The target is a MarR-family transcriptional regulator from Caulobacter: MPVAPDRRLIFLLNAGHRRVQRWLEVKMAAKGGLTAAQSGVLFYLSEHDGALIGEAADALDLAPSAMTGLIDRMTKVELVERRADPKDGRAMRLHLTDKGRAAREEAKAGLQGIKAQLTEGFSDDEIDVVARWLASLQTKFPKGDAL

The starting design is a minibinder of 89 residues: GLEEKMKSLNEAELRIFILELADDIMDDFAETTPLDSDVAQIVYFLLSNSMDKAVINALEAAGSKEEAISSYLKIKEEYEAIYDELRKL

The predicted pose of the binder on its target:
Amino acid sequence: MPVAPDRRLIFLLNAGHRRVQRWLEVKMAAKGGLTAAQSGVLFYLSEHDGALIGEAADALDLAPSAMTGLIDRMTKVELVERRADPKDGRAMRLHLTDKGRAAREEAKAGLQGIKAQLTEGFSDDEIDVVARWLASLQTKFPKGDAL
Amino acid sequence: GLEEKMKSLNEAELRIFILELADDIMDDFAETTPLDSDVAQIVYFLLSNSMDKAVINALEAAGSKEEAISSYLKIKEEYEAIYDELRKL
């Protein structure tokens, strides 16, 4: 039976996000031992092959030492490789290996069902409202907004 | 106790266990502290995100299970102290 809705939106947004994030961690670990961070690198590089390590770190919101550790581990298991930039030999760029591309497809398959789970219990009209509200947050709280 | 339990886990199990331990700390604070004002909710939002990010960065930077455990225990101590001080207010 539904109860009166909790309207603490800042709390709910944060708590809900963390619960989905942990579910993804568990789901990915069960499907082949990839962490959510490793999967994030695979997805990022599938769209940005040849990215600088710093670019990937910014996209994944990871500190430099965390990103270095992550890439070192992924390199050891041959999911990614570093290549020197042909135009600037000091710059190292990240590329997916064939094994990395295969792991990315397994990660994508491991996420099946999340959409149905996110929307269960709500009508299409209700989900449309939620989606519109969530998308609006990016315009309401833009990058570089003055403090 | 807790440290011995963490040492017994493999790397994948340990990662999940640590993330859930951090969640328990944040959840305990939310359950034991009134979050009925916008200010309280904003403070919780910032602090829990800070703790979560610190734990994730430590897990990714660690070169061994022992390093991951040590880093987590330092983070746990720091944030529990912060939460304890906030409860006094």

The site is mostly helical. At one end the target offers a hydrophobic patch, Ile10 and Phe11, which meets the binder's Leu35 loop and the start of helix 3. Next come the target's Asn14, Arg18, Arg19, Arg22 and Glu25, faced by binder helices 2 and 3. The far end of helix 3 reaches the target's stretch from Asp61 to Arg73. All structures and binding effects here are computed, not measured. Each trial is compared with the baseline, the best design up to that point.

The first trial, Asp27→Val in helix 2, gives essentially no change in predicted affinity. The aspartate forms salt bridges with the target's Arg18 and Arg19, whereas valine makes no lasting contact. The binder's Asp23 picks up Arg19, which may compensate. The starting design remains the baseline.

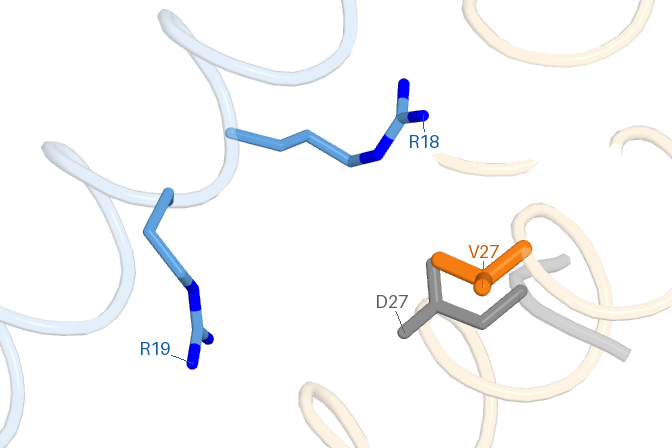
Asp27→Val beside the target's Arg18 and Arg19, with the old side chain gray, the new one orange and target residues blue. Each close-up shows one of several predicted models, with close polar atoms joined by dashes; the description keeps to bonds found in a majority of the models.

When Asp27→Ala, Asp52→Ala and Glu60→Asp are applied together, binding should weaken sharply. The model cannot place the binder reliably. The alanines remove carboxylates from the target's Arg18, Arg19 and Arg22, and the shorter acid at 60 may fall short of its Arg73, but these effects cannot be separated.

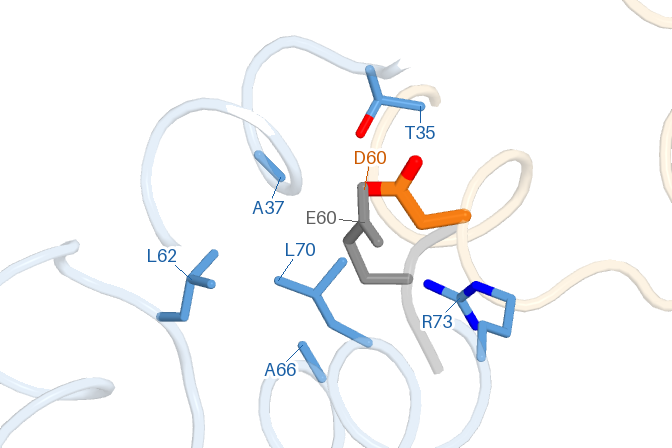
Glu60→Asp near the target's Ala66, Leu70 and Arg73.

The consequence of Asp52→Asn, in helix 3, is stronger predicted binding. A salt bridge to the target's Arg22 gives way to hydrogen bonds with both Gln21 and Arg22, and the binder's Ala30 settles against the target's Phe11. An amide can donate as well as accept hydrogen bonds, which may suit this polar pair. This variant becomes the baseline.

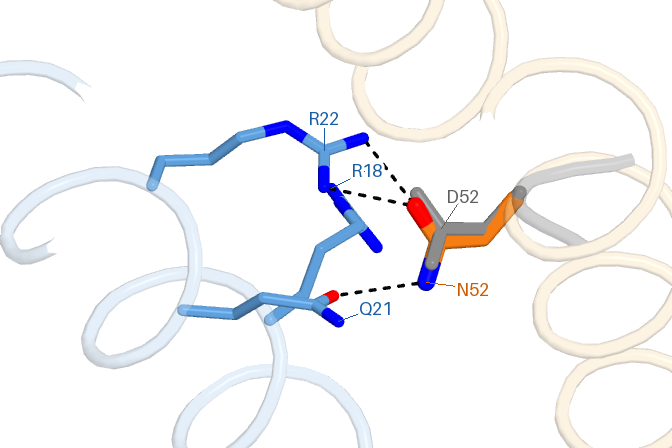
Asp52→Asn with the target's Arg18, Gln21 and Arg22.

Met26→Lys with Tyr44→Phe and Leu59→Phe is likely to be very detrimental to binding. Lysine still lies against the target's Arg18, as methionine did, but brings a like charge. Phe44 keeps the contact with the target's Phe11 but lacks the hydroxyl that bonded to Arg18, and position 59 stays peripheral. Repulsion is a plausible contributor, though not an isolated one.

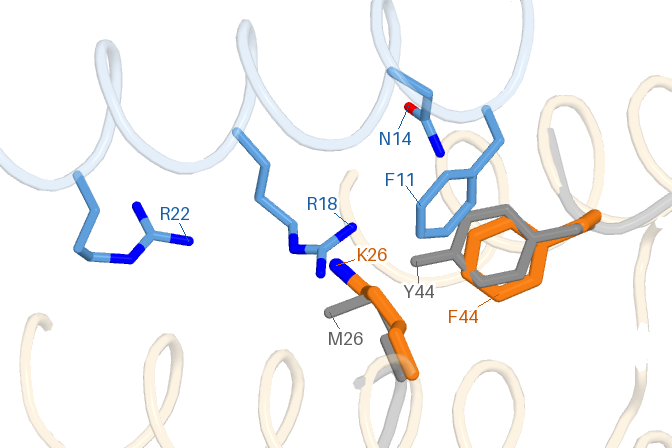
Tyr44→Phe and Met26→Lys around the target's Phe11 and Arg18.

The loop edit Leu35→Phe brings a loss in predicted affinity. Leucine rests on the target's Phe11, but the new ring leaves it and only grazes Arg8. The binder's Tyr44 also loses its bond to Arg18. The larger side chain apparently fits this spot poorly.

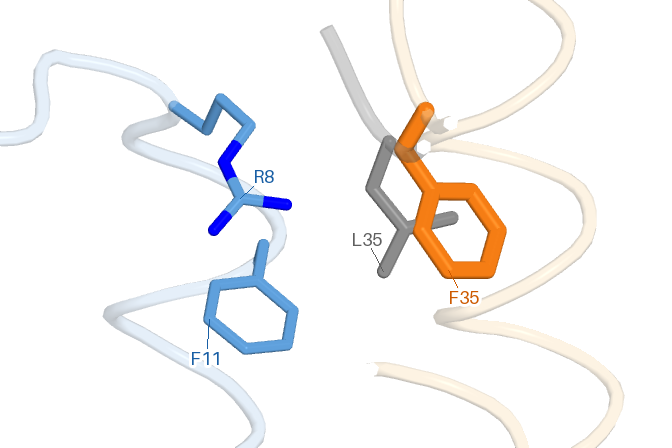
Leu35→Phe near the target's Arg8 and Phe11.

With Ala30→Thr, Leu35→Ala and Asn49→Ile, the grip on the target should weaken greatly. Thr30 stays on the target's Phe11 and adds a backbone hydrogen bond to Arg8, but Ala35 loses hold of Phe11, and position 49 still only brushes Asn14. The binder's Thr33 moves onto Phe11, evidently without making up for this or for losses at the target's Arg18, Glu25 and Asp61.

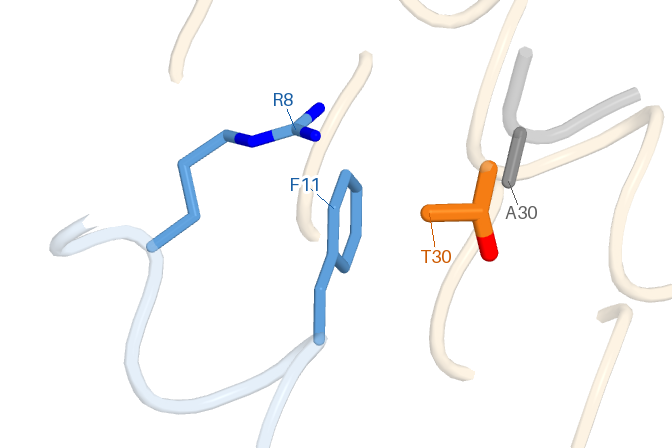
Ala30→Thr with the target's Arg8 and Phe11.

Combining Tyr44→Ile, Asn49→Ser and Asn57→Ala results in much weaker computed binding, with no dependable docking arrangement. Isoleucine cannot reproduce the tyrosine's bond to the target's Arg18, nor alanine the asparagine's bond to the backbone of its Ala63. Asn49 had little contact to lose.

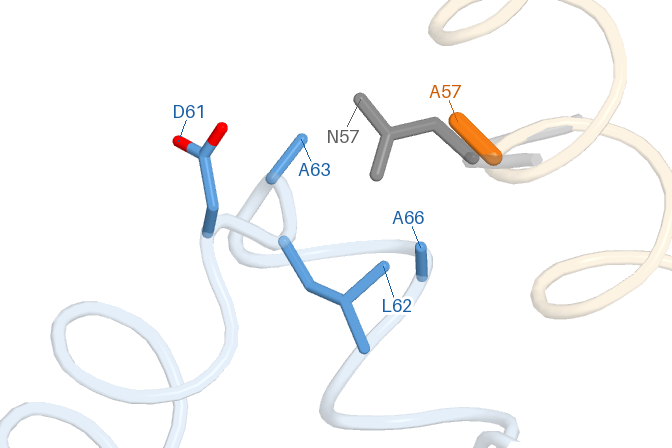
Asn57→Ala beside the target's Asp61, Leu62, Ala63 and Ala66.

Asp23→Gln, Phe45→Leu and Asn57→Ser together are likely to harm binding severely. The resulting complex is too uncertain to read. In the baseline, Asp23 bridges the target's Arg18 and Arg22, Phe45 lies on Ile10 and Asn14, and Asn57 holds Ala63, so the edits disturb widely separated parts of the site.

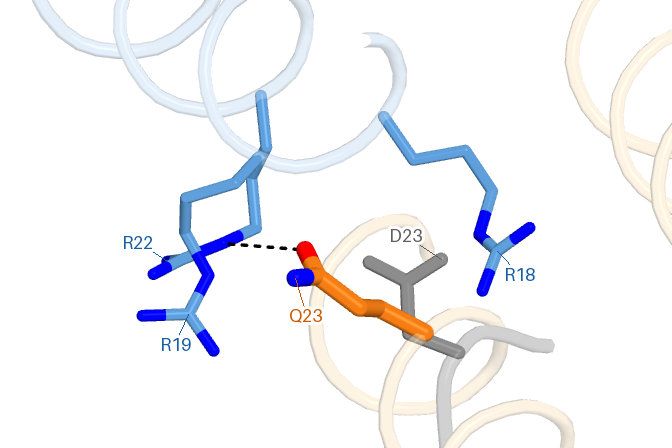
Asp23→Gln facing the target's Arg18, Arg19 and Arg22.

Arg15→His, in helix 2, leaves predicted affinity about where it was. Histidine keeps the contact with the target's Thr35 but gives up the salt bridge to Glu25. The binder's Glu11 now reaches the target's Thr35 and Arg73, perhaps offsetting the loss. The edit is not carried forward.

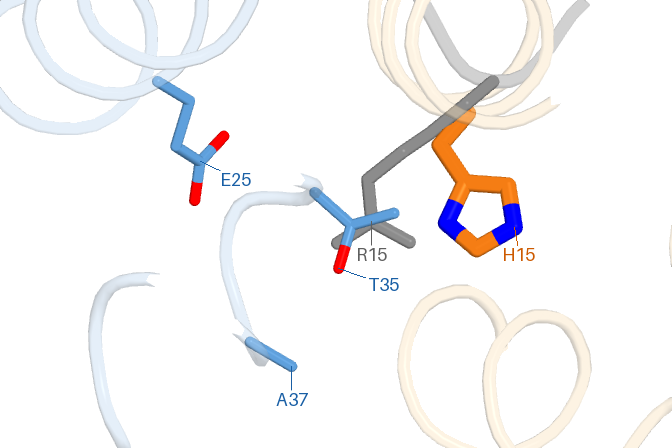
Arg15→His near the target's Glu25, Thr35 and Ala37.

When Asp27→Glu, Leu35→Pro and Asn52→Asp are applied, binding should fall steeply. Glu27 fails to keep the salt bridge with the target's Arg18, despite having the same charge. Pro35 is off Phe11 and merely skims Arg8, while Asp52 trades the amide's hydrogen bonds for the original salt bridge to Arg22. No one edit can be singled out.

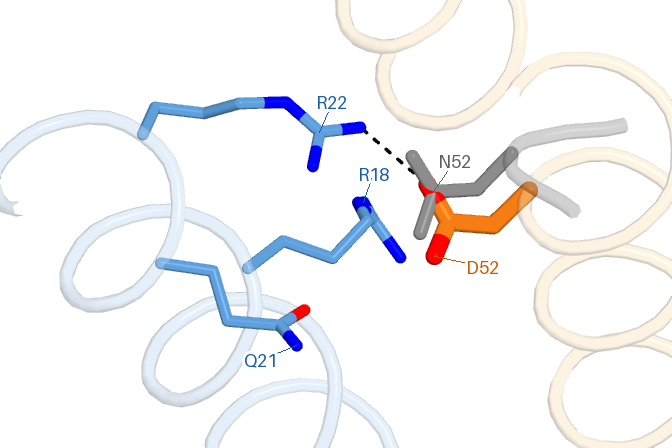
Asn52→Asp with the target's Arg18, Gln21 and Arg22.

Arg15→Ile, Ala30→Val and Asn57→Lys lead to greatly weakened predicted binding, and no convincing complex emerges. Isoleucine cannot pair with the target's Glu25, though histidine managed without that salt bridge. Valine adds bulk against Phe11, and a long, charged lysine may not fit where asparagine bonded to the backbone of Ala63.

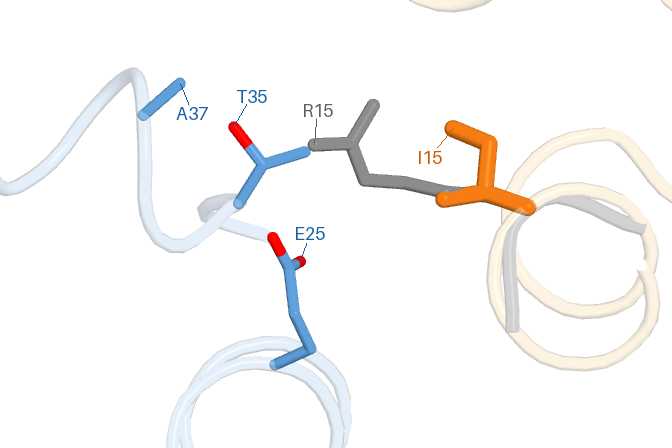
Arg15→Ile, laid onto the earlier design's pose, near the target's Glu25, Thr35 and Ala37.

The helix 3 set Gln41→Glu, Asn49→Gln and Glu60→Ala is likely detrimental to binding. Gln41 touches the target's Arg8, Ile10 and Phe11 and bonds to the Phe11 backbone, whereas glutamate keeps only Arg8. Ala60 forfeits the links to the target's Arg73. Gln49 gains contact with Asn14, apparently too little in return.

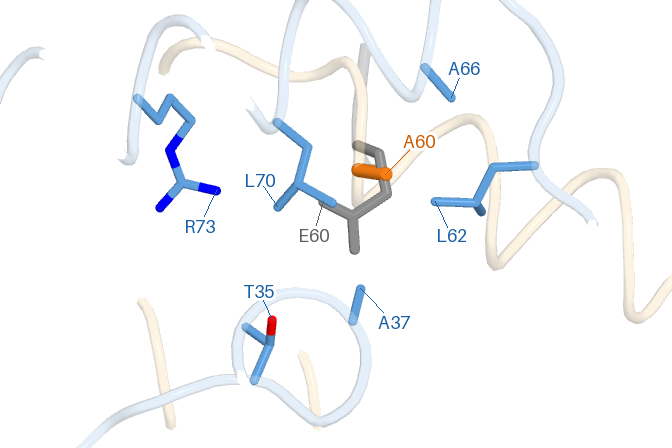
Glu60→Ala near the target's Ala66, Leu70 and Arg73.

Asp27→Tyr shows a loss in computed affinity. The tyrosine lies along the target's Arg19 and hydrogen-bonds to it, replacing the salt bridge to Arg18. Valine was tolerated here in the starting design, so lost charge alone is a poor explanation. The ring may instead shift the interface, since the binder's Tyr44 and Asn52 lose their bonds to Arg18 and Gln21.

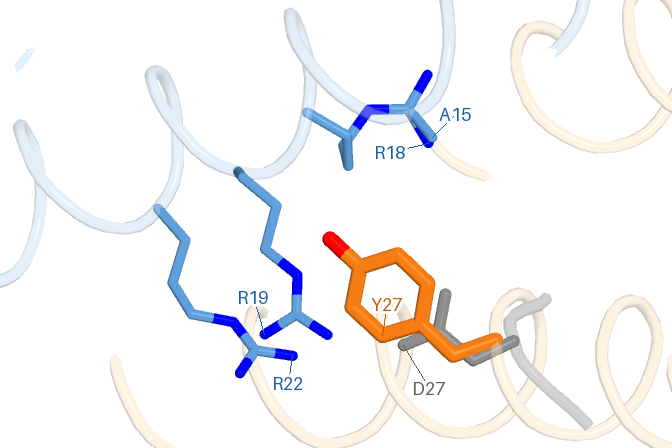
Asp27→Tyr among the target's Ala15, Arg18, Arg19 and Arg22.

With Phe45→His, binding to the target should weaken. Phenylalanine packs against the target's Ile10 and Asn14; histidine stays on Ile10 and hydrogen-bonds to Asn14, as the binder's Asn49 now does too. The added bonds probably do not repay putting a polar ring against a hydrophobic side chain.

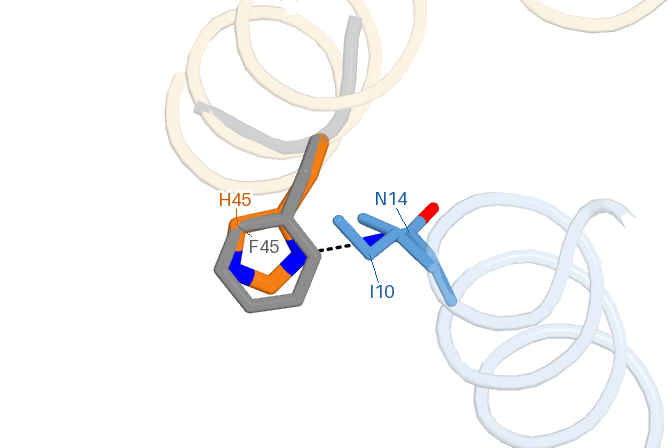
Phe45→His with the target's Ile10 and Asn14.

The expected consequence of Leu35→Ala, Lys53→Glu and Glu60→Met is far weaker binding. The binder finds no well-defined position. The edits shrink the side chain on the target's Phe11, turn a salt bridge with Asp61 into a likely repulsion, and remove the acid paired with Arg73.

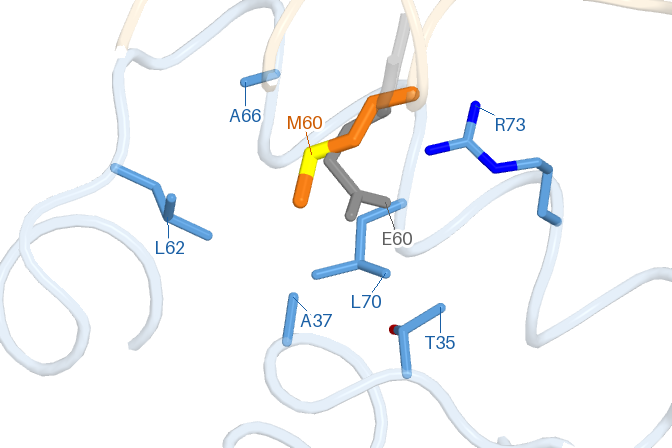
Glu60→Met near the target's Ala66, Leu70 and Arg73.

Leu59→Asp, in helix 3, is likely to be strongly detrimental to binding. Both side chains scarcely reach the target's Arg73, so direct contacts do not explain it. Leucine may support the binder's own helix packing: with aspartate, the binder's Arg15 leaves the target's Glu25 and approaches the like-charged Arg73.

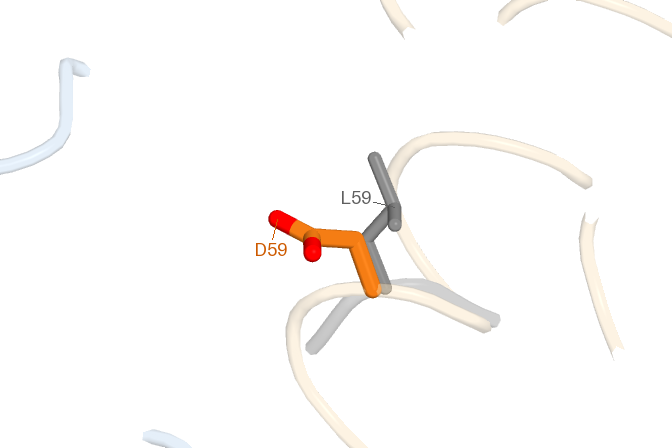
Leu59→Asp, with no target residue close enough to be drawn.

Leu35→Pro with Tyr44→Asp and Asn52→Asp gives a gain in predicted affinity. Pro35 takes over leucine's contact with the target's Phe11, and the neighbouring Asp36 gains a salt bridge to Arg8. Asp44 gives up the tyrosine's packing on Phe11 and its bond to Arg18, while Asp52 returns to its salt bridge with Arg22. The binder's Gln41 adds a bond to the backbone of the target's Ile10, and Asn49 one to Asn14.

The same edits at 35 and 52 fared badly alongside Asp27→Glu, with Tyr44 still present. Removing the tyrosine may let the loop settle on Phe11, or keeping Asp27 may matter; the comparison cannot decide. This variant becomes the baseline.

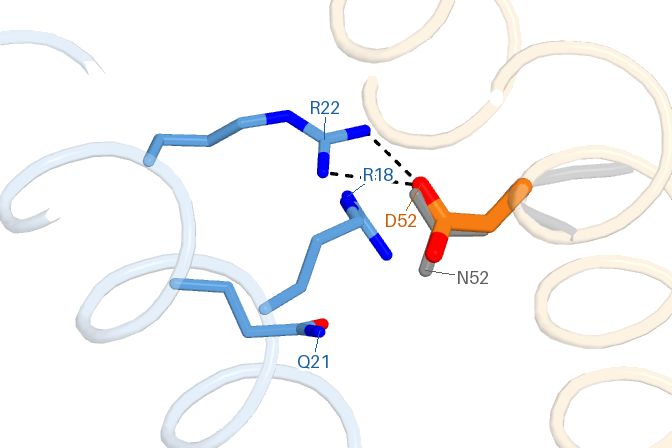
Asn52→Asp beside the target's Arg18, Gln21 and Arg22.

That design is the best overall, predicted to bind far better than the start and with a confidently modelled interface. Since position 52 has reverted, it differs from the start only by Leu35→Pro and Tyr44→Asp: GLEEKMKSLNEAELRIFILELADDIMDDFAETTPPDSDVAQIVDFLLSNSMDKAVINALEAAGSKEEAISSYLKIKEEYEAIYDELRKL

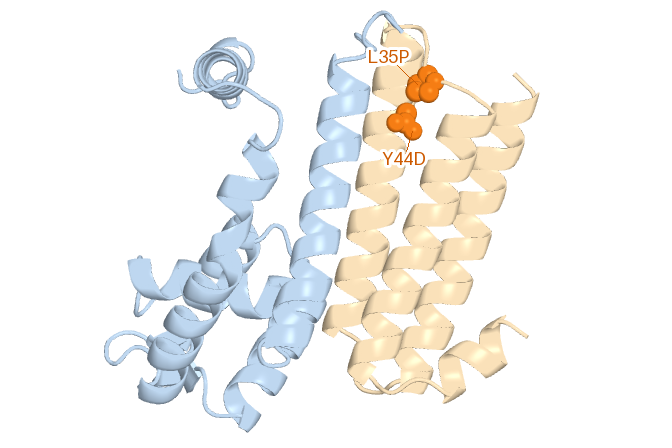
The final complex, target pale blue and binder pale orange, with side chains that differ from the start as orange spheres.

The predictions favor a binder that covers the target's Ile10 and Phe11 closely, with a hydrophobic ring at 45, an amide at 41 bonding to the backbone, a small residue at 30, and Pro35 in combination with Asp44. Around that patch, the binder's Asp36 pairs with Arg8, and Ser48 and Asn49 bond to Asn14. The target's Arg18 and Arg22 are met by Asp23, Asp27 and either Asp or Asn at 52, although 27 can tolerate valine. Farther along, the best design keeps Lys53 for the target's Asp61, Asn57 for Ala63 and Glu60 for Arg73, positions tested only in combined edits. Position 15 accepts arginine or histidine.

The predictions argue against bulky rings at 27 and 35, histidine at 45 and an acid in place of Leu59, and less directly against like charges facing the target's Arg18 or Asp61.